Nanobody binder to a bacterial N-acetylmuramoyl-L-alanine amidase domain

An exposed phenylalanine on a helix is the landmark of this site. Around it lie a small alanine, a lysine, an aspartate and an arginine, so a binder meets greasy surface and charge side by side. The target is an N-acetylmuramoyl-L-alanine amidase domain-containing protein from Bacteria, a family of enzymes that cut the cell wall. The binder is a nanobody, numbered sequentially along the chain shown.

Target sequence: MRKINKIIVHCSDSDIEAHQDISVIDYWHRERGFAMVGYHYFITWDGTIQKGRDLERVGAHCVGQNADSIGICLGGRHKFTKVQFTTLKALLFDLITRFNLRTTDVYPHNHFDKNKTCPNFDLDKI

Starting binder sequence: QVQLQESGGGLVQAGGSLRLSCAASGNTSGLYLMGWYRQAPGKEREFVAAINIRGKTYYADSVKGRFTISRDNAKNTVYLQMNSLKPEDTAVYYCASLTSDYWGQGTQVTVSS

Backbone model:
């Protein structure tokens, strides 16, 4: 198992209902030249957690940070549901416990990429 | 590979109670975050409740105070105790492993007024 030091939270940058499916993200990422979806988890508007890359695999979701991180993406741009945040918190607590992380090891994507607003919600307020 | 099997669904009068069970079999060592979703006819599937391996619980607002999720790790079974049932709770209820893409086939819950 690779060393996990942090969790990075993203959004899909789309409020289109048909895009609430990791298979769409997978298609977009393959079209950009990735081998598969770059996230480890995707959370749809109904709170479903869809599995992306196995946790053993390095992601492709944050330049310079992929080797030691888990990538979680919420479907949405400006529209997010309360159940997405409920299941995100459940997933984060599970991963923090499993990998002996601290809550301060969870970052929004724009922490590492100052030119973006991703994930378009405040992790501290959910 | 994991198989999830729900049971305990049925027809109940409004204000009544039901208890759903979800038995897991196969390689159950990775079932960290388990939960329930439901889908009514013509509606989108929605999250109901989740429980982690240490017993921490999460609920949708629509069921808080009425539903209780629990688990027995020795039996690899997750339960949903549903009290004060309303016609709006009528749906097919699905058990799921939230982190590993395993789903049960669903059990029908019908609440009559």
């Amino acid at each position: 198992m690779r060393k996990i030091n942090k969790i990075i939270v993203h959004c899909s940058d789309s409020d289109i209902e048909a895009h609430q499916d990791i298979s769409v993200i997978d298609y977009w990422h393959r079209e950009r030249g990735f081998a598969m979806v770059g996230y480890h988890y995707f959370i749809t508007w109904d709170g479903t957690i869809q599995k992306g890359r196995d946790l053993e695999r390095v992601g492709a979701h944050c330049v310079g940070q992929n080797a030691d991180s888990i990538g979680i993406c919420l479907g949405g741009r400006h529209k997010f549901t309360k159940v997405q945040f409920t299941t995100l918190k459940a997933l984060l607590f599970d991963l923090i416990t499993r990998f002996n992380l601290r809550t301060t090891d969870v970052y929004p994507h724009n922490h590492f990429d100052k030119n973006k607003t991703c994930p378009n919600f405040d992790l501290d307020k959910i | 590979q994991v198989q999830l099997q729900e049971s305990g669904g049925g027809l109940v009068q409004a204000g009544g109670s039901l208890r759903l069970s979800c038995a897991a079999s196969g390689n159950t060592s990775g079932l960290y975050l388990m939960g329930w979703y439901r889908q009514a006819p013509g509606k989108e599937r929605e999250f109901v409740a989740a429980i982690n391996i240490r017993g921490k619980t999460y609920y949708a607002d629509s069921v808080k105070g009425r539903f209780t999720i629990s688990r027995d790790n020795a039996k690899n079974t997750v339960y949903l105790q549903m009290n004060s049932l309303k016609p709006e709770d009528t749906a097919v209820y699905y058990c799921a492993s939230l982190t590993s893409d395993y789903w049960g086939q669903g059990t029908q819950v019908t609440v009559s007024s």

The phenylalanine is the target's F93, and its neighbours are K89, A90, D94, T97 and R98. A strand and loop around D46, G47, T48, I49 and K51 form the other side of the site. In the starting design, CDR1 places Y32 against R98 and L33 against A90. CDR2 places R54 against T97, K56 against F93 and Y58 against A90. CDR3 reaches I49 through L98 and Y41 through T99. The framework helps too: R45 forms a salt bridge with D46, the side chain of Y37 hydrogen-bonds to the backbone of G47, and F47 lies against V83, T86 and T87.

All structures and binding effects here are computed, and only experiments could confirm them. Each candidate is compared with the running best, and its changes are carried forward only if it is predicted to bind better.

1. This candidate makes three changes in CDR2: N to T at position 52, R to P at position 54 and Y to L at position 58. Before the changes, N52 has slight contact with F93, R54 lies against T97 and Y58 against A90. In the triple variant, the interaction with the target is predicted to be much weaker, and the running best stays. The model gives no trustworthy pose, so the new contacts can't be read. Proline stiffens a loop and removes arginine's long side chain, which may contribute, but the three changes can't be separated here.

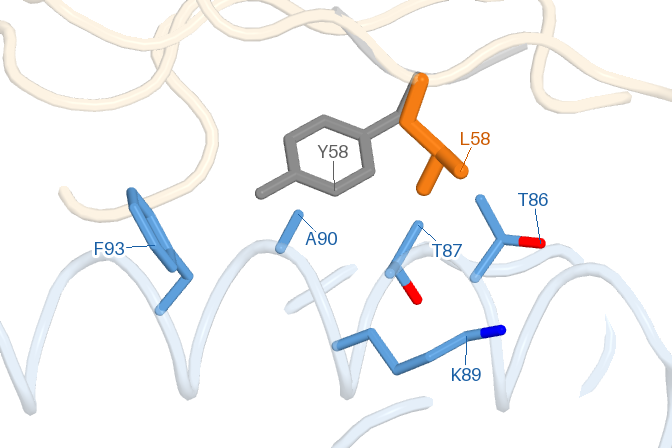
Y to L at position 58 (old side chain gray, new one orange), laid onto the earlier design's pose, with target residues T86, T87, K89, A90 and F93 in blue. These views use one predicted model apiece and draw its polar contacts as dashes; only those that persist from model to model count as bonds in the text.

2. The single change is N to E at position 52, in CDR2, where the asparagine has only light contact with F93. Effect on target engagement: a large predicted reduction relative to the running best, so the change is dropped. Again there is no dependable pose. A likely reason is that glutamate brings a full negative charge to a spot beside an aromatic ring, which offers it no partner.

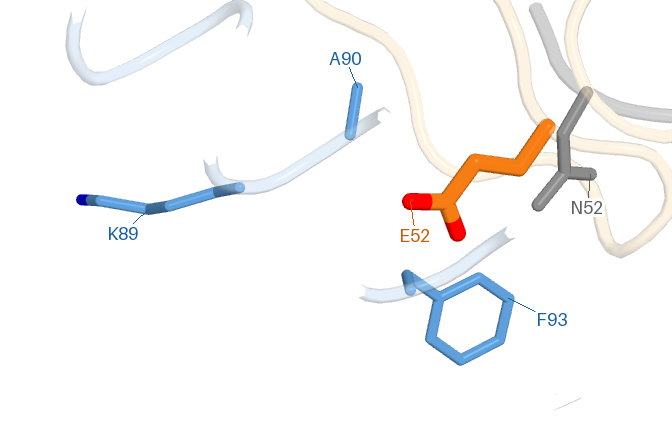
N to E at position 52, with target residues K89, A90 and F93.

3. Two changes come together: T to A at position 57 in CDR2 and S to E at position 100 in CDR3. Neither old residue has a steady contact with the target. The pair is predicted to help binding to the target, and both changes are carried forward. A57 still has no steady contact, while E100 forms a salt bridge with K51. Opposite charges meeting is a plausible source of the gain, though no candidate tests either change alone.

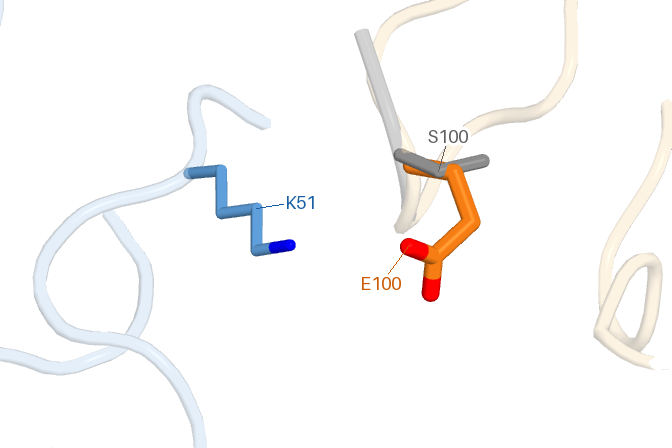
S to E at position 100, with target residue K51.

4. The change is Y to L at position 32, in CDR1, where the tyrosine lies against R98. Y to L at position 32 vs. the running best: predicted to be far weaker, so Y32 stays. The model offers no reliable pose. Leucine is greasy but not aromatic, so it probably loses the favorable pairing of a ring with arginine's positive charge.

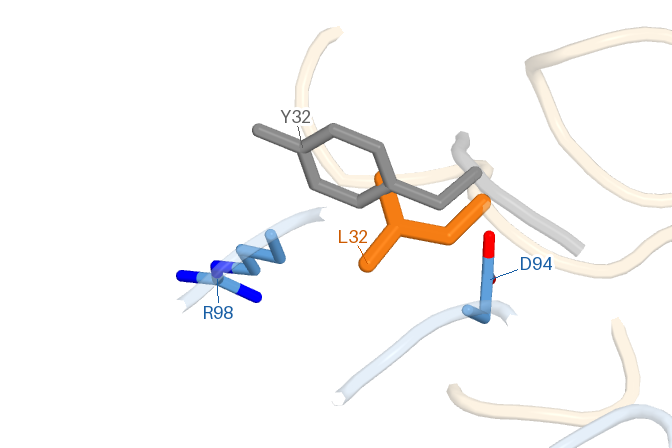
Y to L at position 32, with target residues D94 and R98.

5. The change is K to R at position 56, in CDR2, where the lysine lies along F93. Summary: a neutral change by prediction, about level with the running best, and it is not carried forward. R56 keeps the contact with F93. Both side chains are long and positively charged, which probably explains why the swap matters so little.

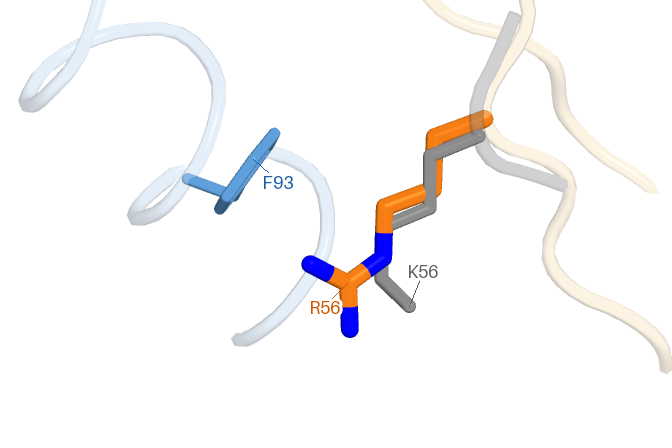
K to R at position 56, with target residue F93.

6. The change is Y to D at position 58, in CDR2, where the tyrosine covers A90. In this variant, the interaction with the target is predicted to be much weaker, and Y58 stays. D58 has only a glancing contact with A90. Elsewhere, L33 gains D94 while F47 loses T87. The likely problem is a charged side chain placed against apolar alanine.

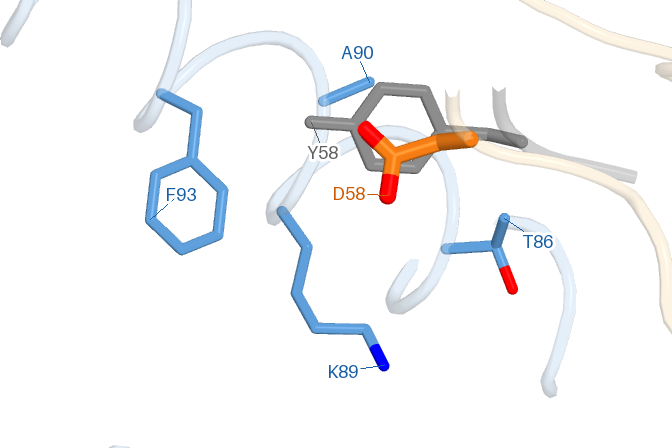
Y to D at position 58, with target residues T86, K89, A90 and F93.

7. Two changes are made: Y to K at position 32 and R to S at position 54. The tyrosine lies against R98 and the arginine against T97. Effect on target engagement: predicted to be greatly reduced relative to the running best, so neither change is kept. K32 has only faint contact with D94 and R98, S54 only faint contact with F93, and F47 loses T87. Lysine also puts a positive charge near the positive R98, a likely penalty, but the share due to S54 is unknown.

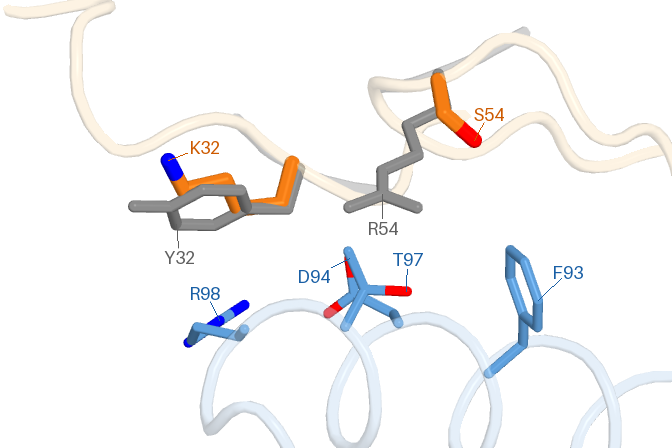
Y to K at position 32 and R to S at position 54, with target residues F93, D94, T97 and R98.

8. This candidate combines L to F at position 33 in CDR1 with Y to L at position 58 in CDR2. Both old residues rest on A90. The pair is predicted to hurt binding to the target badly, and the running best is unchanged. No pose can be trusted. Phenylalanine is bulkier than leucine and may not fit at position 33, but this candidate alone can't say which change is to blame.

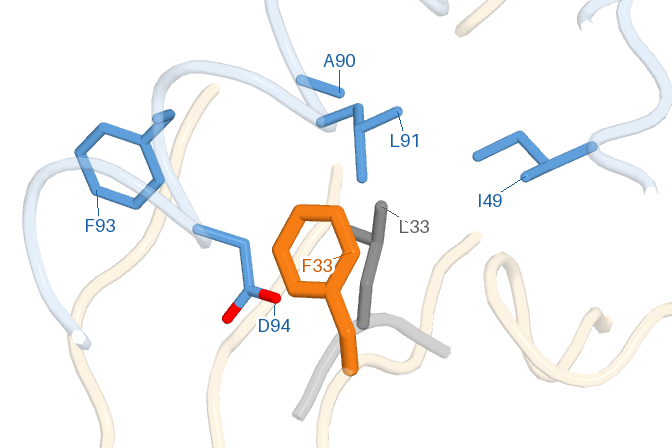
L to F at position 33, with target residues I49, A90, L91, F93 and D94.

9. Three changes are made: L to Y at position 33, K to F at position 56 and Y to V at position 58. Before them, L33 and Y58 contact A90, and K56 contacts F93. The triple change vs. the running best: predicted to be far weaker, and none of it is kept. With no reliable pose, the contacts explain nothing. Extra bulk at position 33 is again a possible cause, but it is not isolated.

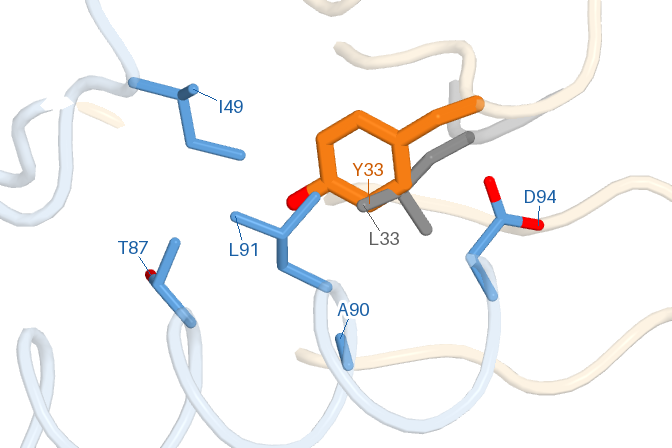
L to Y at position 33, with target residues I49, T87, A90, L91 and D94.

10. The changes are R to K at position 54 and Y to I at position 59, both in CDR2. R54 lies against T97, and Y59 has slight contact with T86. Summary: a predicted setback, clear but not among the largest, and the running best stays. K54 keeps its place on T97, whereas I59 has no steady contact. The visible loss is therefore at position 59, though the pair doesn't prove that it drives the result.

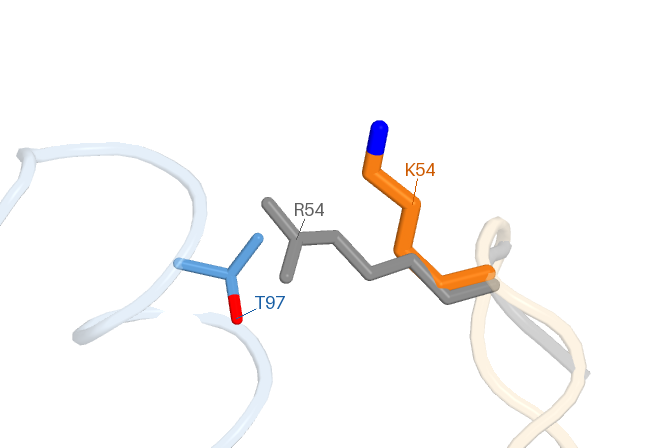
R to K at position 54, with target residue T97.

11. The change is Y to L at position 58, made alone, where the tyrosine covers A90. In this variant, the interaction with the target is predicted to be much stronger, and L58 is carried forward. L58 contacts both K89 and A90, and L33 adds D94. Y37 gives up its hydrogen bond to G47 for one to T87 and gains V83, which F47 loses. E44 is no longer close to the like-charged E17. A compact, greasy side chain probably suits A90 better than tyrosine does. The result also clarifies candidate 8: the same leucine with F33 added is predicted to be far weaker, which counts against F33.

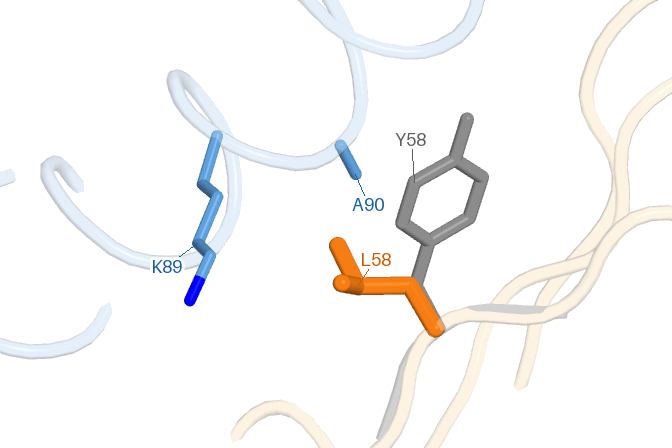
Y to L at position 58, with the old binder laid onto the new pose and target residues K89 and A90.

12. Three changes are made: A to S at position 57, L to F at position 58 and D to G at position 101. A57 has slight contact with F93, L58 covers K89 and A90, and D101 grazes T48 and I49. Effect on target engagement: predicted to be reduced relative to the running best, so L58 and the others stay. F58 adds F93 to its contacts, while S57 and G101 have none that are steady. Y37 returns to G47 and T48, losing V83 and T87, and R45 loses a hydrogen bond to the backbone of D46. The larger ring may force this shift, but the changes are not separated.

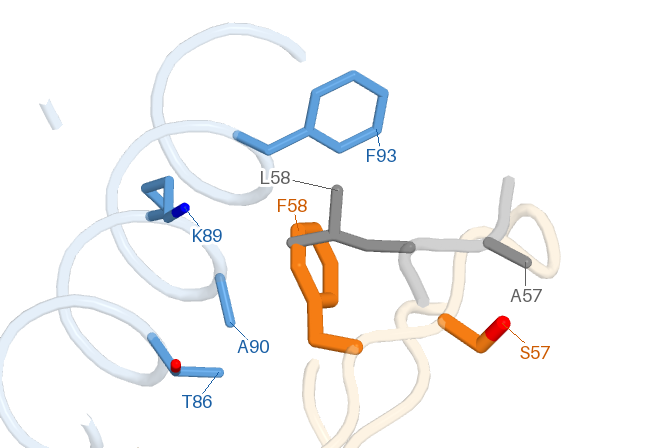
L to F at position 58 and A to S at position 57, with target residues T86, K89, A90 and F93.

13. The changes are L to R at position 33 and R to W at position 54. L33 contacts A90 and D94, and R54 contacts T97. Together they are predicted to hurt binding to the target badly, and neither is kept. No dependable pose comes out. Arginine is much larger than leucine and carries a charge to apolar A90, a likely cost, but tryptophan's part is unknown.

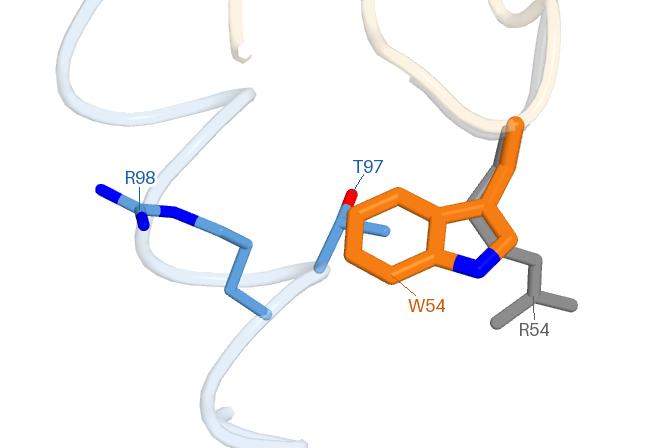
R to W at position 54, laid onto the earlier design's pose, with target residues T97 and R98.

14. One change falls in each CDR: Y to F at position 32, L to Q at position 58 and T to A at position 99. Y32 contacts R98, L58 contacts K89 and A90, and T99 contacts Y41. The triple change vs. the running best: predicted to be far weaker, and all three are dropped. There is no trustworthy pose. Polar glutamine is a doubtful match for A90, but any of the three could be responsible.

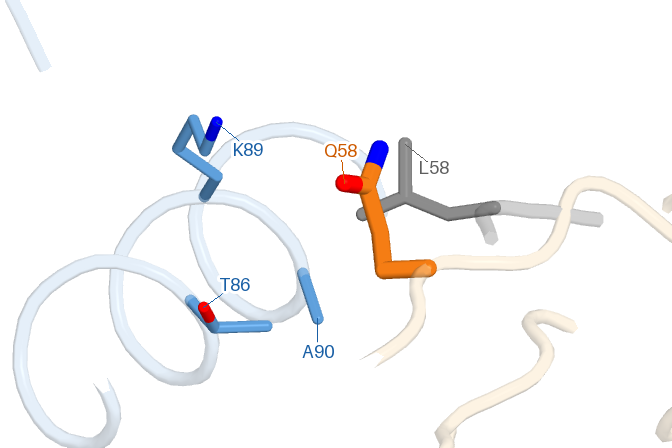
L to Q at position 58, with target residues T86, K89 and A90.

15. The changes are K to R at position 56 and L to F at position 58. K56 lies along F93, and L58 covers K89 and A90. Summary: a large predicted setback, and the running best stays. R56 keeps F93, and F58 gains it. Y37 again swaps V83 and T87 for G47 and T48, R45 loses its hydrogen bond to the backbone of D46, and E44 is back near the like-charged E17. Since arginine at position 56 looks harmless in candidate 5, the bulk of F58 is the likelier problem, though the two are not tested apart here.

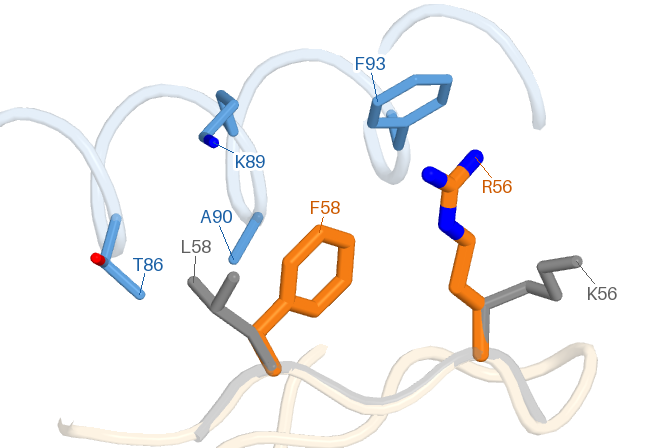
L to F at position 58 and K to R at position 56, with the old binder laid onto the new pose and target residues T86, K89, A90 and F93.

16. Three changes are made: K to M at position 56, T to Q at position 99 and D to G at position 101. K56 contacts F93, T99 contacts Y41, and D101 grazes T48 and I49. In this variant, the interaction with the target is predicted to be stronger, and all three changes are carried forward. M56 contacts F93 and T97. Q99 contacts Y41 and L91 and hydrogen-bonds to D94 and R98. G101 still only grazes the strand, and W103 gains a hydrogen bond to T48. R54 loses T97, and E100 loses its salt bridge with K51. Glutamine's longer, polar side chain is a plausible contributor, but the gain belongs to the set.

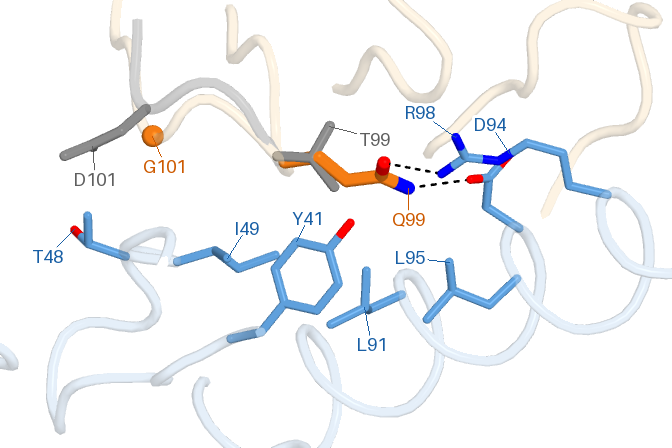
T to Q at position 99 and D to G at position 101, with target residues Y41, T48, I49, L91, D94, L95 and R98.

17. The changes are L to S at position 58 and L to I at position 98. L58 now covers K89, A90 and F93, while L98 has light contact with I49 and A90. Effect on target engagement: predicted to be comparable to the running best, so neither change is adopted. S58 has no steady contact, I98 lightly touches I49 and T87, and N52 loses F93. These losses would suggest a weaker binder, and the contacts don't explain why the prediction holds level.

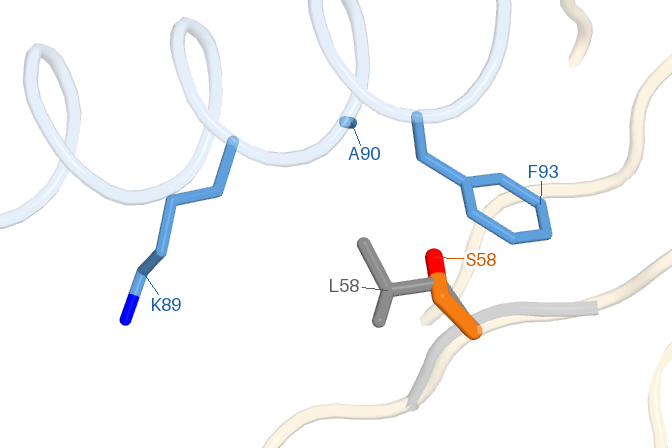
L to S at position 58, with target residues K89, A90 and F93.

18. The changes are L to F at position 33 and A to V at position 57. L33 contacts A90 and D94, and A57 has slight contact with F93. The pair is predicted to hurt binding to the target badly, and the running best stays. F33 and V57 keep those contacts, and E100 regains its salt bridge with K51. However, Y32 loses R98, N52 loses F93 and L58 loses K89. Added bulk probably disturbs the neighbours, with V57 possibly sharing the blame.

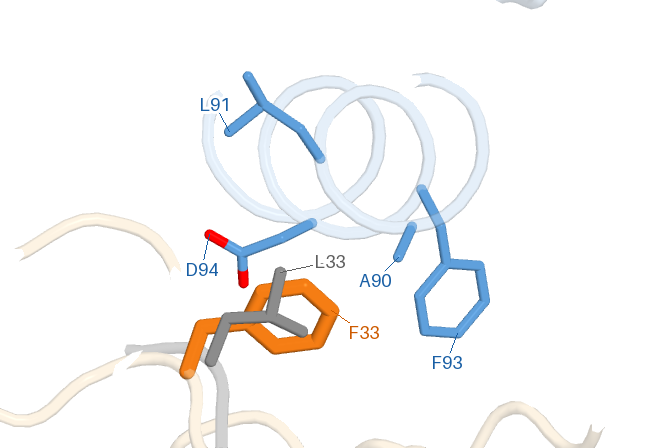
L to F at position 33, with target residues A90, L91, F93 and D94.

The overall best is candidate 16, predicted to bind far better than the starting design. It carries A57, E100, L58, M56, Q99 and G101.

Final binder sequence: QVQLQESGGGLVQAGGSLRLSCAASGNTSGLYLMGWYRQAPGKEREFVAAINIRGMALYADSVKGRFTISRDNAKNTVYLQMNSLKPEDTAVYYCASLQEGYWGQGTQVTVSS

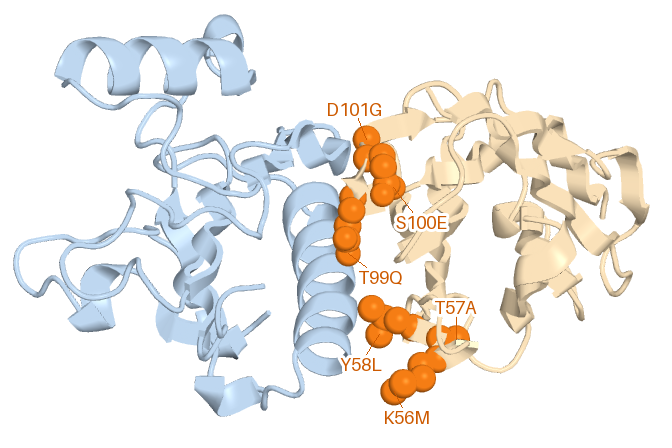
The whole final complex, target pale blue and binder pale orange, with the side chains that differ from the start as orange spheres.

What this target wants from a binder

The predictions favor an aromatic residue at position 32 against R98. Leucine alone is far weaker there, and lysine fares badly in company. Position 33 favors leucine, compact and greasy, against A90 and D94. Phenylalanine, tyrosine and arginine all appear only in much weaker candidates, with the clearest evidence against phenylalanine.

Position 58 favors leucine over tyrosine, and aspartate is a poor choice. Phenylalanine gains contact with F93 yet sits in weaker candidates both times. Serine, paired with a change at position 98, holds level in the final design, so leucine's value there is less certain.

Around F93, position 52 favors asparagine over glutamate, and position 56 favors a long, flexible side chain. Lysine and arginine look equal there, and methionine belongs to the best design, though its own effect is not isolated. Position 54 starts as arginine, and every candidate that alters it is weaker, but always alongside other changes.

In CDR3, glutamine at position 99 suits the mixed surface of Y41, L91, D94 and R98, again as part of a set. Glutamate at position 100 can pair with K51, but the best design doesn't keep that bridge. In the framework, R45 pairs with D46 while Y37 and F47 cover the helix, though none of the three is varied.

What to avoid, on these predictions, is a negative charge at positions 52 or 58 and extra bulk at position 33. More contacts don't guarantee a better prediction, as F58 shows.